# Changing a minibinder against enoyl-CoA hydratase

The target is enoyl-CoA hydratase from *Advenella kashmirensis*.

Target sequence: MLLHCDFVIAGTGTQFRIPFVPLGLCPEGASSLLLARYVGIRKANEWLYRGTPFTAEEAQQAGLINRVVVAGQAESAAQELAREMAGQSRLALTSTKALLQRAAAQDVAATLDAERERFAQCLVSPEAKTAFSRFLAK

Starting binder: MERRERVYFKEIETDDGLIFIYRVGDNVVLIPLDDLRDFLSRFRRHYRSILKEAGYDPDFIDDLIDLLIRMDFFID

The predicted pose of the binder on its target:
């Protein structure tokens, strides 16, 4: 979800985690492609393989998110950005987005196909079943 | 109850209807410039199929899809 949004704004104190491997899963939603595209392969390897928490400031420095704001101010900052975008040419915005998505669209589709079989195999593993049963028991 | 408390969506429509704001928890806001509902519908359909084929209990498949969606916001 996050990797498919145009803008991401987070408040200070937000912790991020990419928990696929610790849950006995592999990446899904084309995150195996897109994460490294945003943050570079070294940071992507660290966050995917280790699955350890990282800060909003680390996320911004790596290029995962656009901005860090004071805790509790992320929604108001987003509303200001939305008003700014509403003041732009709709045709220019939608054309710009179409061009950006065109560059990635074929690679994303191929990545989703490549992820599908491995993700299904992970889902039947003892590790993934244990992780999901803990979630369902709550 | 507890399963849905951490993820919710807030949609803000402008006069021209182009901008949606999604909020996840208290501190993260995502701003898609287009309607993400079609994407979420396809995502749910896709992972429902995968979870069924993997043998997960149909009574819990939607809860597991909601977990996958929450994981994809990367919020700890």
């Amino acid at each position: 979800m996050l990797l498919h949004c145009d803008f991401v704004i987070a408040g200070t104190g937000t912790q991020f985690r990419i928990p696929f491997v610790p849950l006995g899963l592999c990446p899904e939603g084309a995150s195996s492609l897109l994460l490294a595209r945003y943050v570079g392969i070294r940071k992507a390897n660290e966050w995917l393989y280790r699955g350890t928490p990282f800060t909003a400031e680390e996320a911004q420095q790596a290029g995962l998110i656009n901005r860090v704001v004071v805790a509790g101010q992320a929604e108001s900052a987003a509303q200001e950005l939305a008003r700014e975008m509403a003041g732009q040419s709709r045709l220019a915005l939608t054309s710009t987005k179409a061009l950006l998505q065109r560059a990635a669209a074929q690679d994303v589709a191929a990545t989703l196909d490549a992820e599908r079989e491995r993700f299904a195999q992970c889902l039947v593993s003892p590790e993934a079943k244990t992780a999901f049963s803990r979630f369902l028991a709550k | 109850m507890e399963r849905r408390e951490r993820v919710y969506f807030k949609e803000i429509e402008t006069d021209d209807g182009l901008i949606f704001i999604y909020r996840v928890g208290d501190n993260v806001v995502l701003i898609p410039l287009d309607d993400l509902r079609d994407f979420l519908s396809r995502f749910r359909r896709h992972y429902r199929s995968i979870l069924k084929e993997a043998g997960y209990d149909p009574d819990f498949i939607d809860d597991l899809i909601d977990l996958l969606i929450r994981m994809d916001f990367f919020i700890d």

Every structure and binding outcome here is a computed prediction, with no measurement behind it.

## V28G + L30I + M71F

On the binder's third strand, V28 touches the target's T14, and L30 rests on its L2, C5 and V8. In the third helix, M71 lies against target P19, F20 and L23.

Predicted affinity decreases. The binder shifts, G28 and I30 make no lasting contact, and F71 trades target F20 for F135. A loosened strand or the rigid new ring could be responsible.

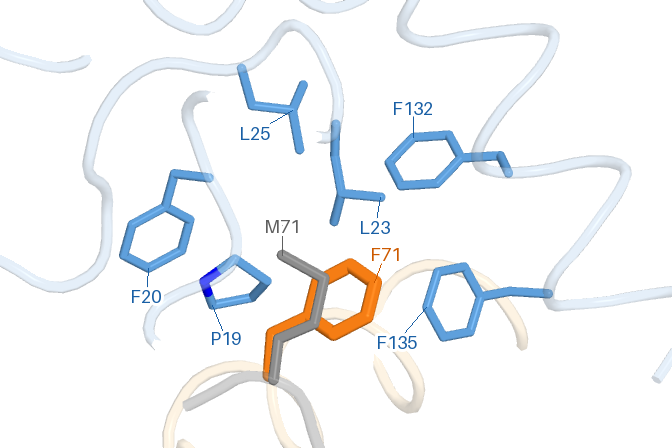
M71F beside target P19, F20, L23 and F135, with the old side chain gray, the new one orange and target residues blue. Here and below, any dashes link polar atoms that lie close in one sampled model; the text counts only contacts that most of the models share.

## R70F + F74S

Binder R70 only grazes target F135. F74, in the binder's tail, nestles among target L2, L3 and I18 and shares a backbone hydrogen bond with R17.

This mutant is less likely to bind, by the model, which cannot place it with confidence. Small, polar serine probably cannot fill the ring's hydrophobic site, though R70F may contribute.

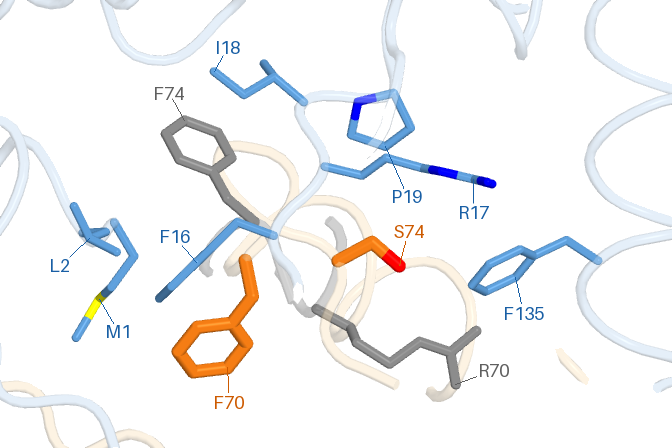
F74S and R70F near target L2, R17, I18 and F135.

## E13P + H46K

Binder E13 sits in a loop with no stable target contact, while H46, in the second helix, brushes target R116.

Predicted affinity increases, making this the best design so far. The P13 backbone hydrogen-bonds to target Q79, and K46 lightly touches L112 and R116. Proline may steady the loop, but neither change is tested alone.

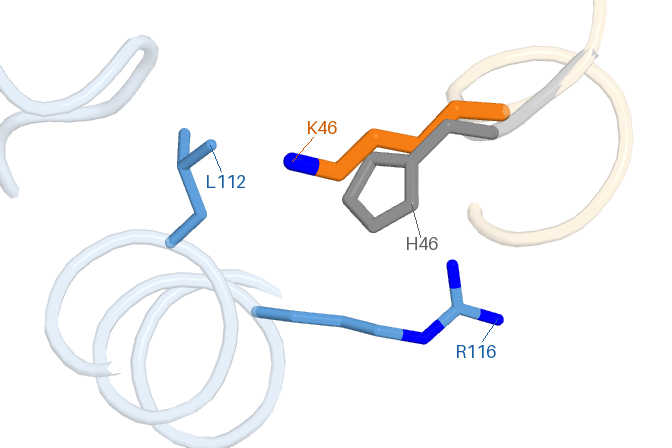
H46K beside target L112 and R116.

## I31V + L51I + D63H

Binder I31 pairs its backbone with target D6 and F7 and lays its side chain on F7, A78 and L81. L51 rests on target L123, and D63 skims F135 and L136.

The model predicts a decrease in affinity. V31 loses target L81 and the D6 bond, I51 hardly reaches L123, and H63 meets L136. The shorter valine and reshaped side chain at 51 plausibly leave gaps.

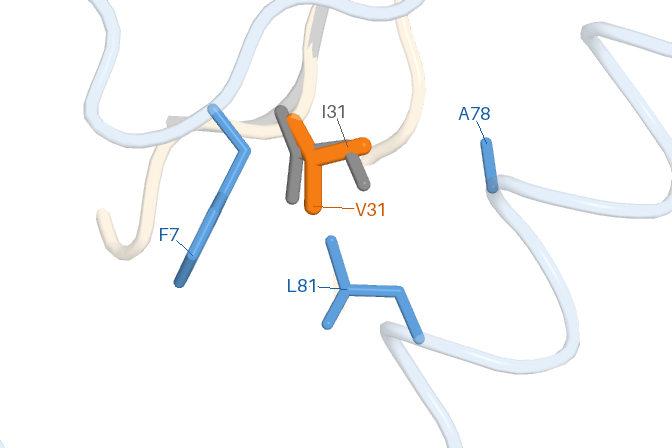
I31V with target F7, A78 and L81.

## I50L + F73M

The binder's I50 leans on the target's R116, and its F73 on the target's M1.

Predicted affinity holds about steady, so neither change is kept. L50 adds target A120, while M73 still covers M1. Both swaps preserve hydrophobic character, which may explain the tolerance.

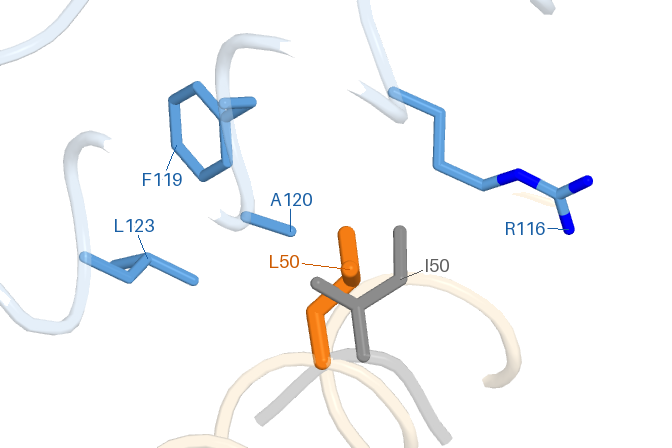
I50L among target R116, F119, A120 and L123.

## D34V + D72N

Binder D34 forms a salt bridge with target K97 but lies near the like-charged D6. D72 bonds to the backbone of target M1 and L2, close to another acid, E28.

By the model, the pair is less likely to bind. N72 now hydrogen-bonds to target E28, but V34 gives up the salt bridge and touches target M1. Binder I31 also leaves target A78 and L81. These losses may outweigh the relief from repulsion.

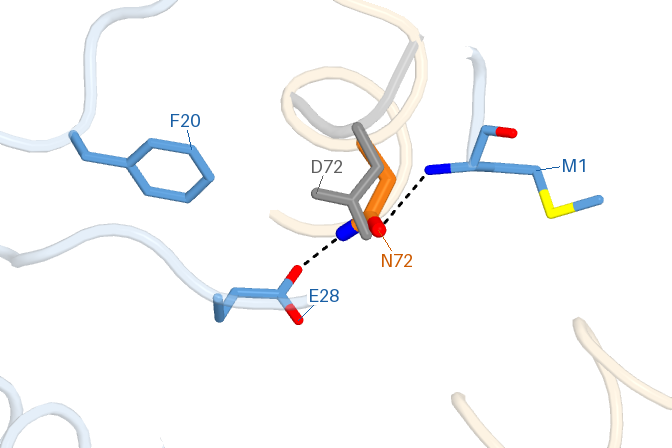
D72N near target M1, F20 and E28.

## T14N + L30F + F74Y

Binder T14 is in faint contact with target Q79 and A82, and L30 lies on C5 and V8. F74 occupies the site lined by target L2, L3, I18 and L64.

Predicted affinity decreases sharply, and no reliable pose emerges. Tyrosine's hydroxyl may be unwelcome in that oily site, or F30 may crowd the strand. Both mutants that replace F74 have lost a confident pose, though each carries other changes.

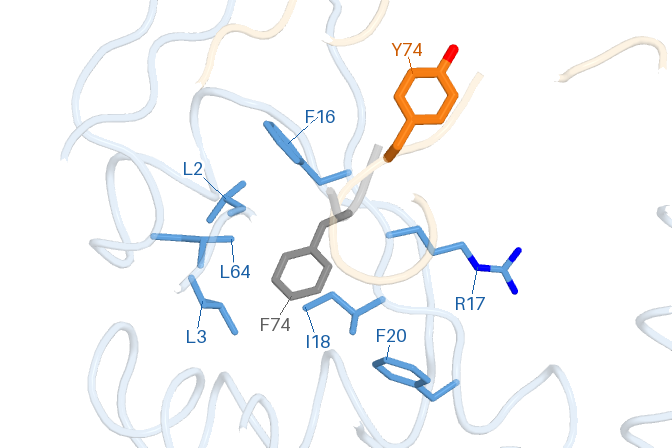
F74Y with target L2, L3, I18 and L64.

## T14S + I19R + F73M

Binder T14 grazes target Q79 and A82, and F73 covers target M1. I19, on the second strand, sits on the target helix at A82, M85 and A86.

The mutant is less likely to bind, by the model. S14 has no steady partner, M73 keeps its contact, and R19 leaves the helix to brush target D6 and L93. Since F73M was tolerated earlier, putting a charge on a nonpolar patch is the likelier cost.

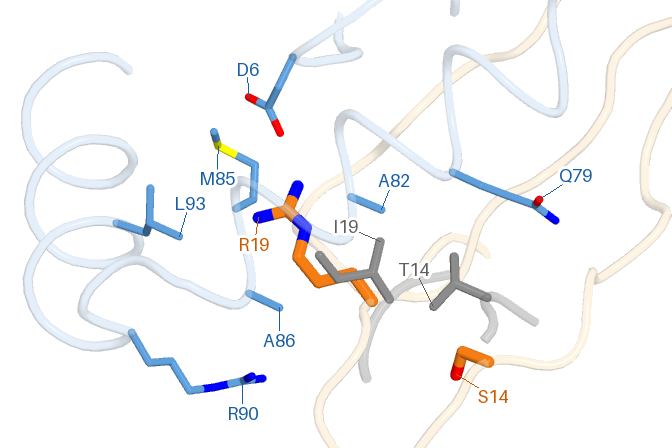
I19R and T14S near target D6, A82, M85, A86 and L93.

## P32I + I50L

P32 ends the binder's third strand against target C5, and I50 rests on target R116.

Predicted affinity increases, and both changes join the best design so far. I32 keeps target C5 and L50 adds A120, while binder R3 picks up target F135 and L136. I50L did little alongside F73M, which points tentatively to P32I. Removing proline may free the backbone to suit the strand.

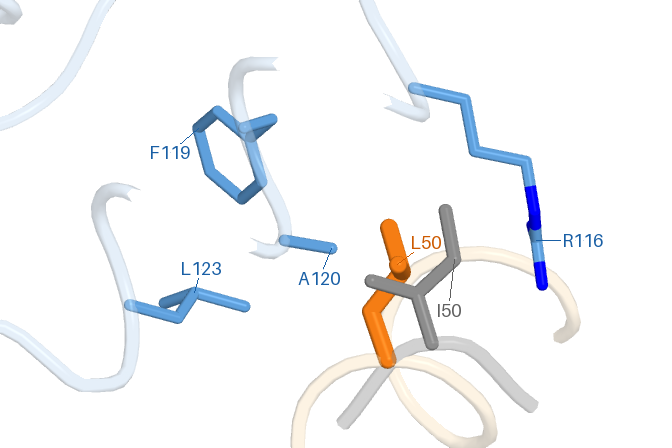
I50L beside target R116 and A120.

## I19F + Y47K

Binder I19 contacts target A82, M85 and A86. Y47, in the second helix, lies against target E28 and F119.

Here predicted affinity falls. F19 exchanges target A86 for L93, and K47 gains a salt bridge to E28 but loses F119. The charge pair may not repay the lost aromatic packing, and position 19 may prefer isoleucine's compact shape.

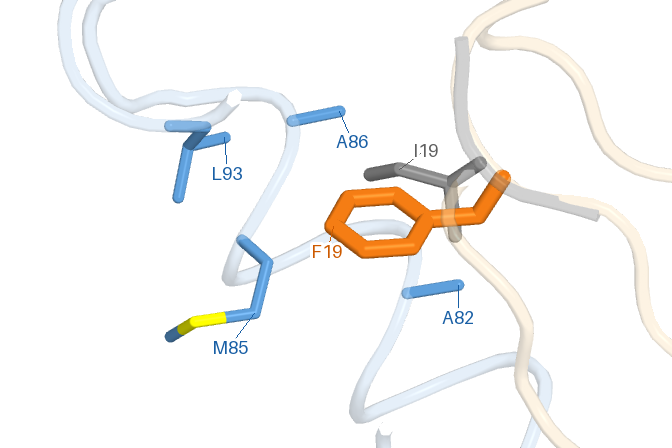
I19F with target A82, M85, A86 and L93.

## I21F + L40D + D76Q

Binder I21 sits on target A78, Q79 and A82, and L40 on target M1. The terminal D76 lies along target Q15, F16 and R17.

Binding becomes less likely, by the model. F21 keeps the same partners, D40 scarcely touches target M1, and Q76 retains a backbone bond to Q15 but packs only against R17. An acid facing methionine is a plausible culprit.

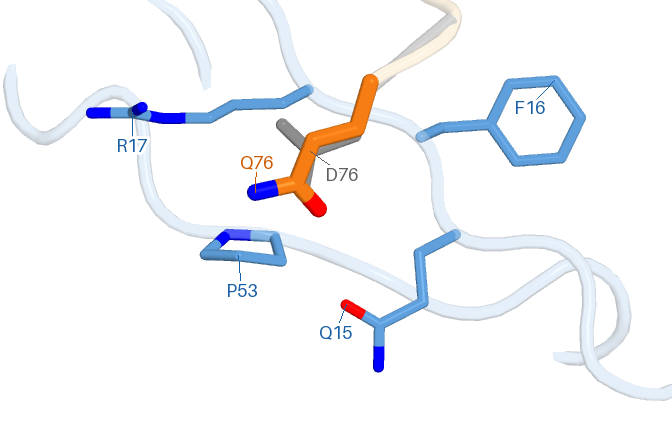
D76Q beside target Q15, F16, R17 and P53.

## I21E + A54T

The binder's I21 covers the target's A78, Q79 and A82, while its A54 meets the target's L123.

The result is a large decrease in predicted affinity. E21 only skims target E75, A78 and Q79, whereas T54 keeps L123 and adds V124. Glutamate probably suits neither the alanine-rich surface nor the nearby acid, although A54T cannot be cleared.

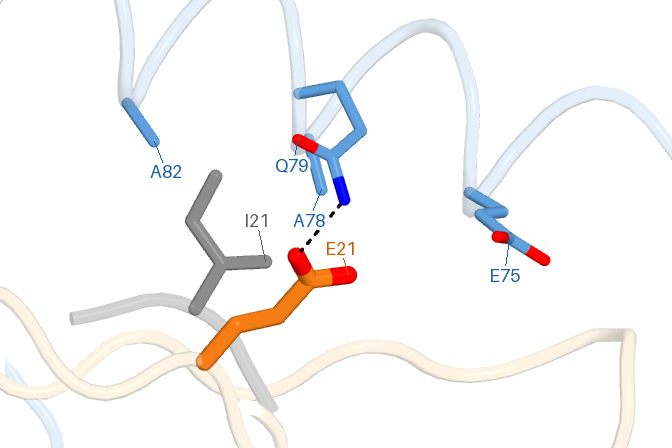
I21E near target E75, A78, Q79 and A82.

## L33I + K46Q + A54E

Binder L33 touches target D6 and L93, with backbone hydrogen bonds to D6 and K97. K46 by now forms a salt bridge with target E28, and A54 rests on L123.

Predicted affinity drops. I33 keeps its bonds but packs on target K97 instead of L93, Q46 loses the salt bridge, and E54 moves from L123 to V124. Any of these losses could matter.

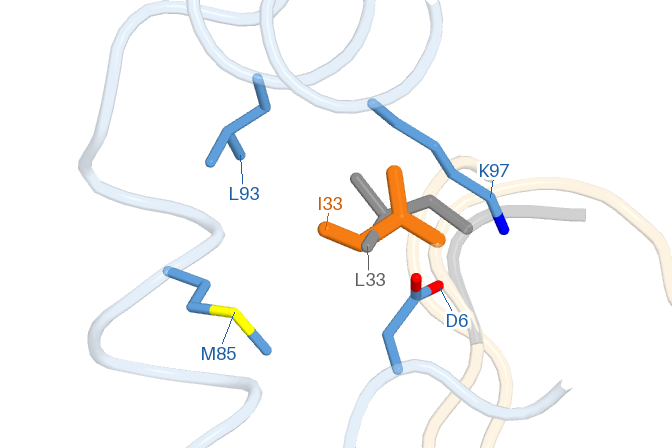
L33I among target D6, M85, L93 and K97.

## E2D + I32A + F60I

Binder E2 brushes target F135 and K138, I32 touches C5, and F60 leans on L136.

The model sees little change in affinity, and the best design so far stays. D2 has no lasting contact, A32 just reaches target D6, and I60 holds L136. Alanine's adequacy suggests that the earlier gain owed more to losing proline than to adding bulk.

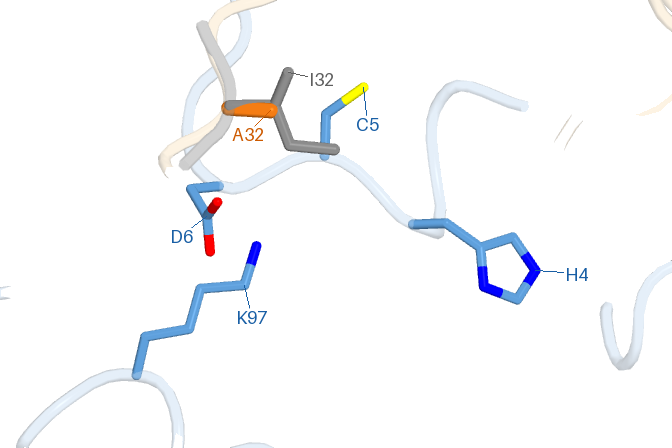
I32A near target H4, C5, D6 and K97.

## L30K + Y47W

Binder L30 lies on target C5 and V8, and Y47 on target E28 and F119.

This mutant is far less likely to bind, by the model. K30 and W47 keep those partners, and K30 adds target L2, so their contacts do not explain the drop. Burying lysine's charge or accommodating the larger ring may be costly.

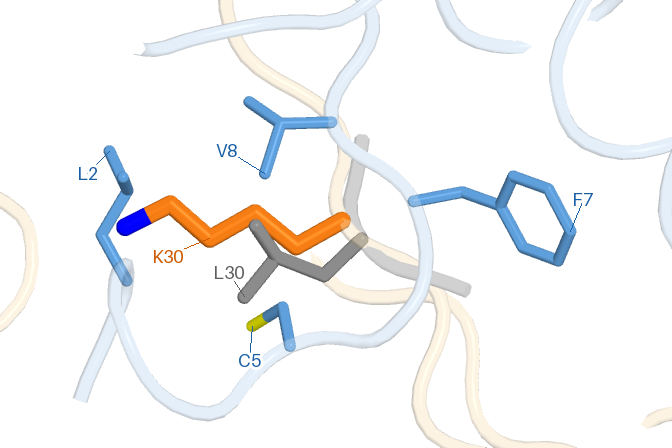
L30K with target L2, C5, F7 and V8.

## L30I + I31S + M71I

Binder L30 touches target C5 and V8, while I31 pairs with the D6 and F7 backbone and covers F7, A78 and L81. M71 meets target P19, F20 and L23.

Predicted affinity increases, and all three changes are kept. The binder's strand slides by one residue: I30 inherits the contacts of I31, V28 pairs with target I9, and S31 hydrogen-bonds to target K97. I71 keeps target P19 and F20.

In the first mutant, which had glycine at 28 and isoleucine at 31, I30 found no steady partner. The benefit therefore probably depends on the combination, which refills the hydrophobic site while giving serine a polar partner.

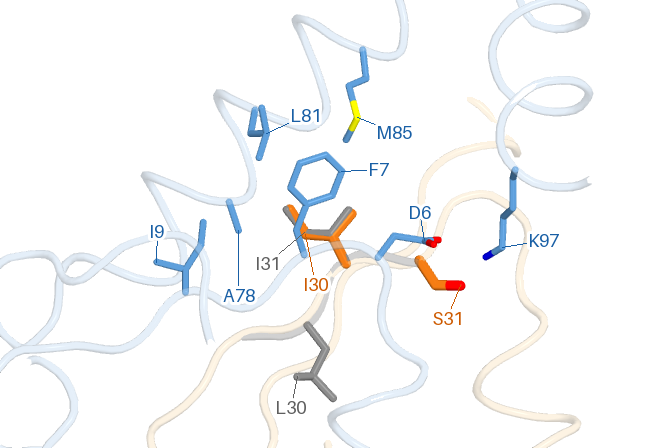
L30I and I31S with target D6, F7, A78, L81 and K97.

## M1L + D76Q

The binder's own M1 has no stable contact, and its D76 lies along target Q15, F16 and R17.

Predicted affinity is essentially unchanged, so neither change is retained. L1 reaches target P19 and K138, and Q76 adds P53. Extra contacts at the chain ends may be too loosely held to matter.

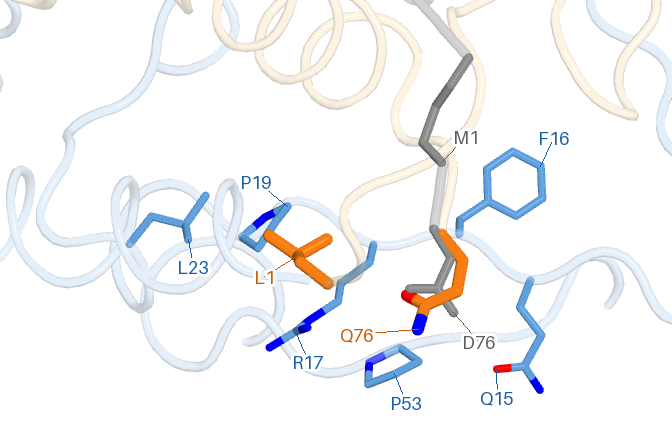
D76Q and M1L near target Q15, F16, R17, P19 and P53.

## What the target wants

The best design overall carries E13P + L30I + I31S + P32I + H46K + I50L + M71I. It has a confidently modelled interface and is far more likely to bind than the start, by the model.

Final binder: MERRERVYFKEIPTDDGLIFIYRVGDNVVISILDDLRDFLSRFRRKYRSLLKEAGYDPDFIDDLIDLLIRIDFFID

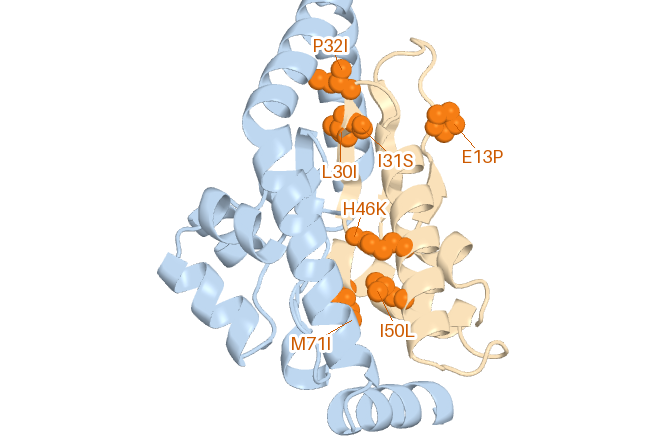
The final complex, with the target pale blue, the binder pale orange and the changed side chains as orange spheres.

The predictions favor a binder strand paired with the target's D6 to I9. Branched hydrophobic residues, V28 and I30, cover target F7, A74, A78 and L81, while binder I19 and I21 continue along that helix to A82 and M85. Target K97 takes polar partners, S31 and D35, and position 32 seems better without proline.

The binder's helices supply more nonpolar surface. L36, F39 and F43 gather around target M1, Y47 meets F119, L51 and A54 meet L123, and I71 meets P19 and F20. Binder F74 appears best left as phenylalanine, among target L2, L3, I18 and L64. Charges fit where they have partners, as with binder R23 at target E75 and binder K46 at target E28.

The predictions argue against charges at binder positions 19, 21, 30 and 40, larger residues at 54, and giving up the tyrosine at 47. These are inferences from changes made in groups, and the sliding strand shows that a position's needs can depend on its neighbors.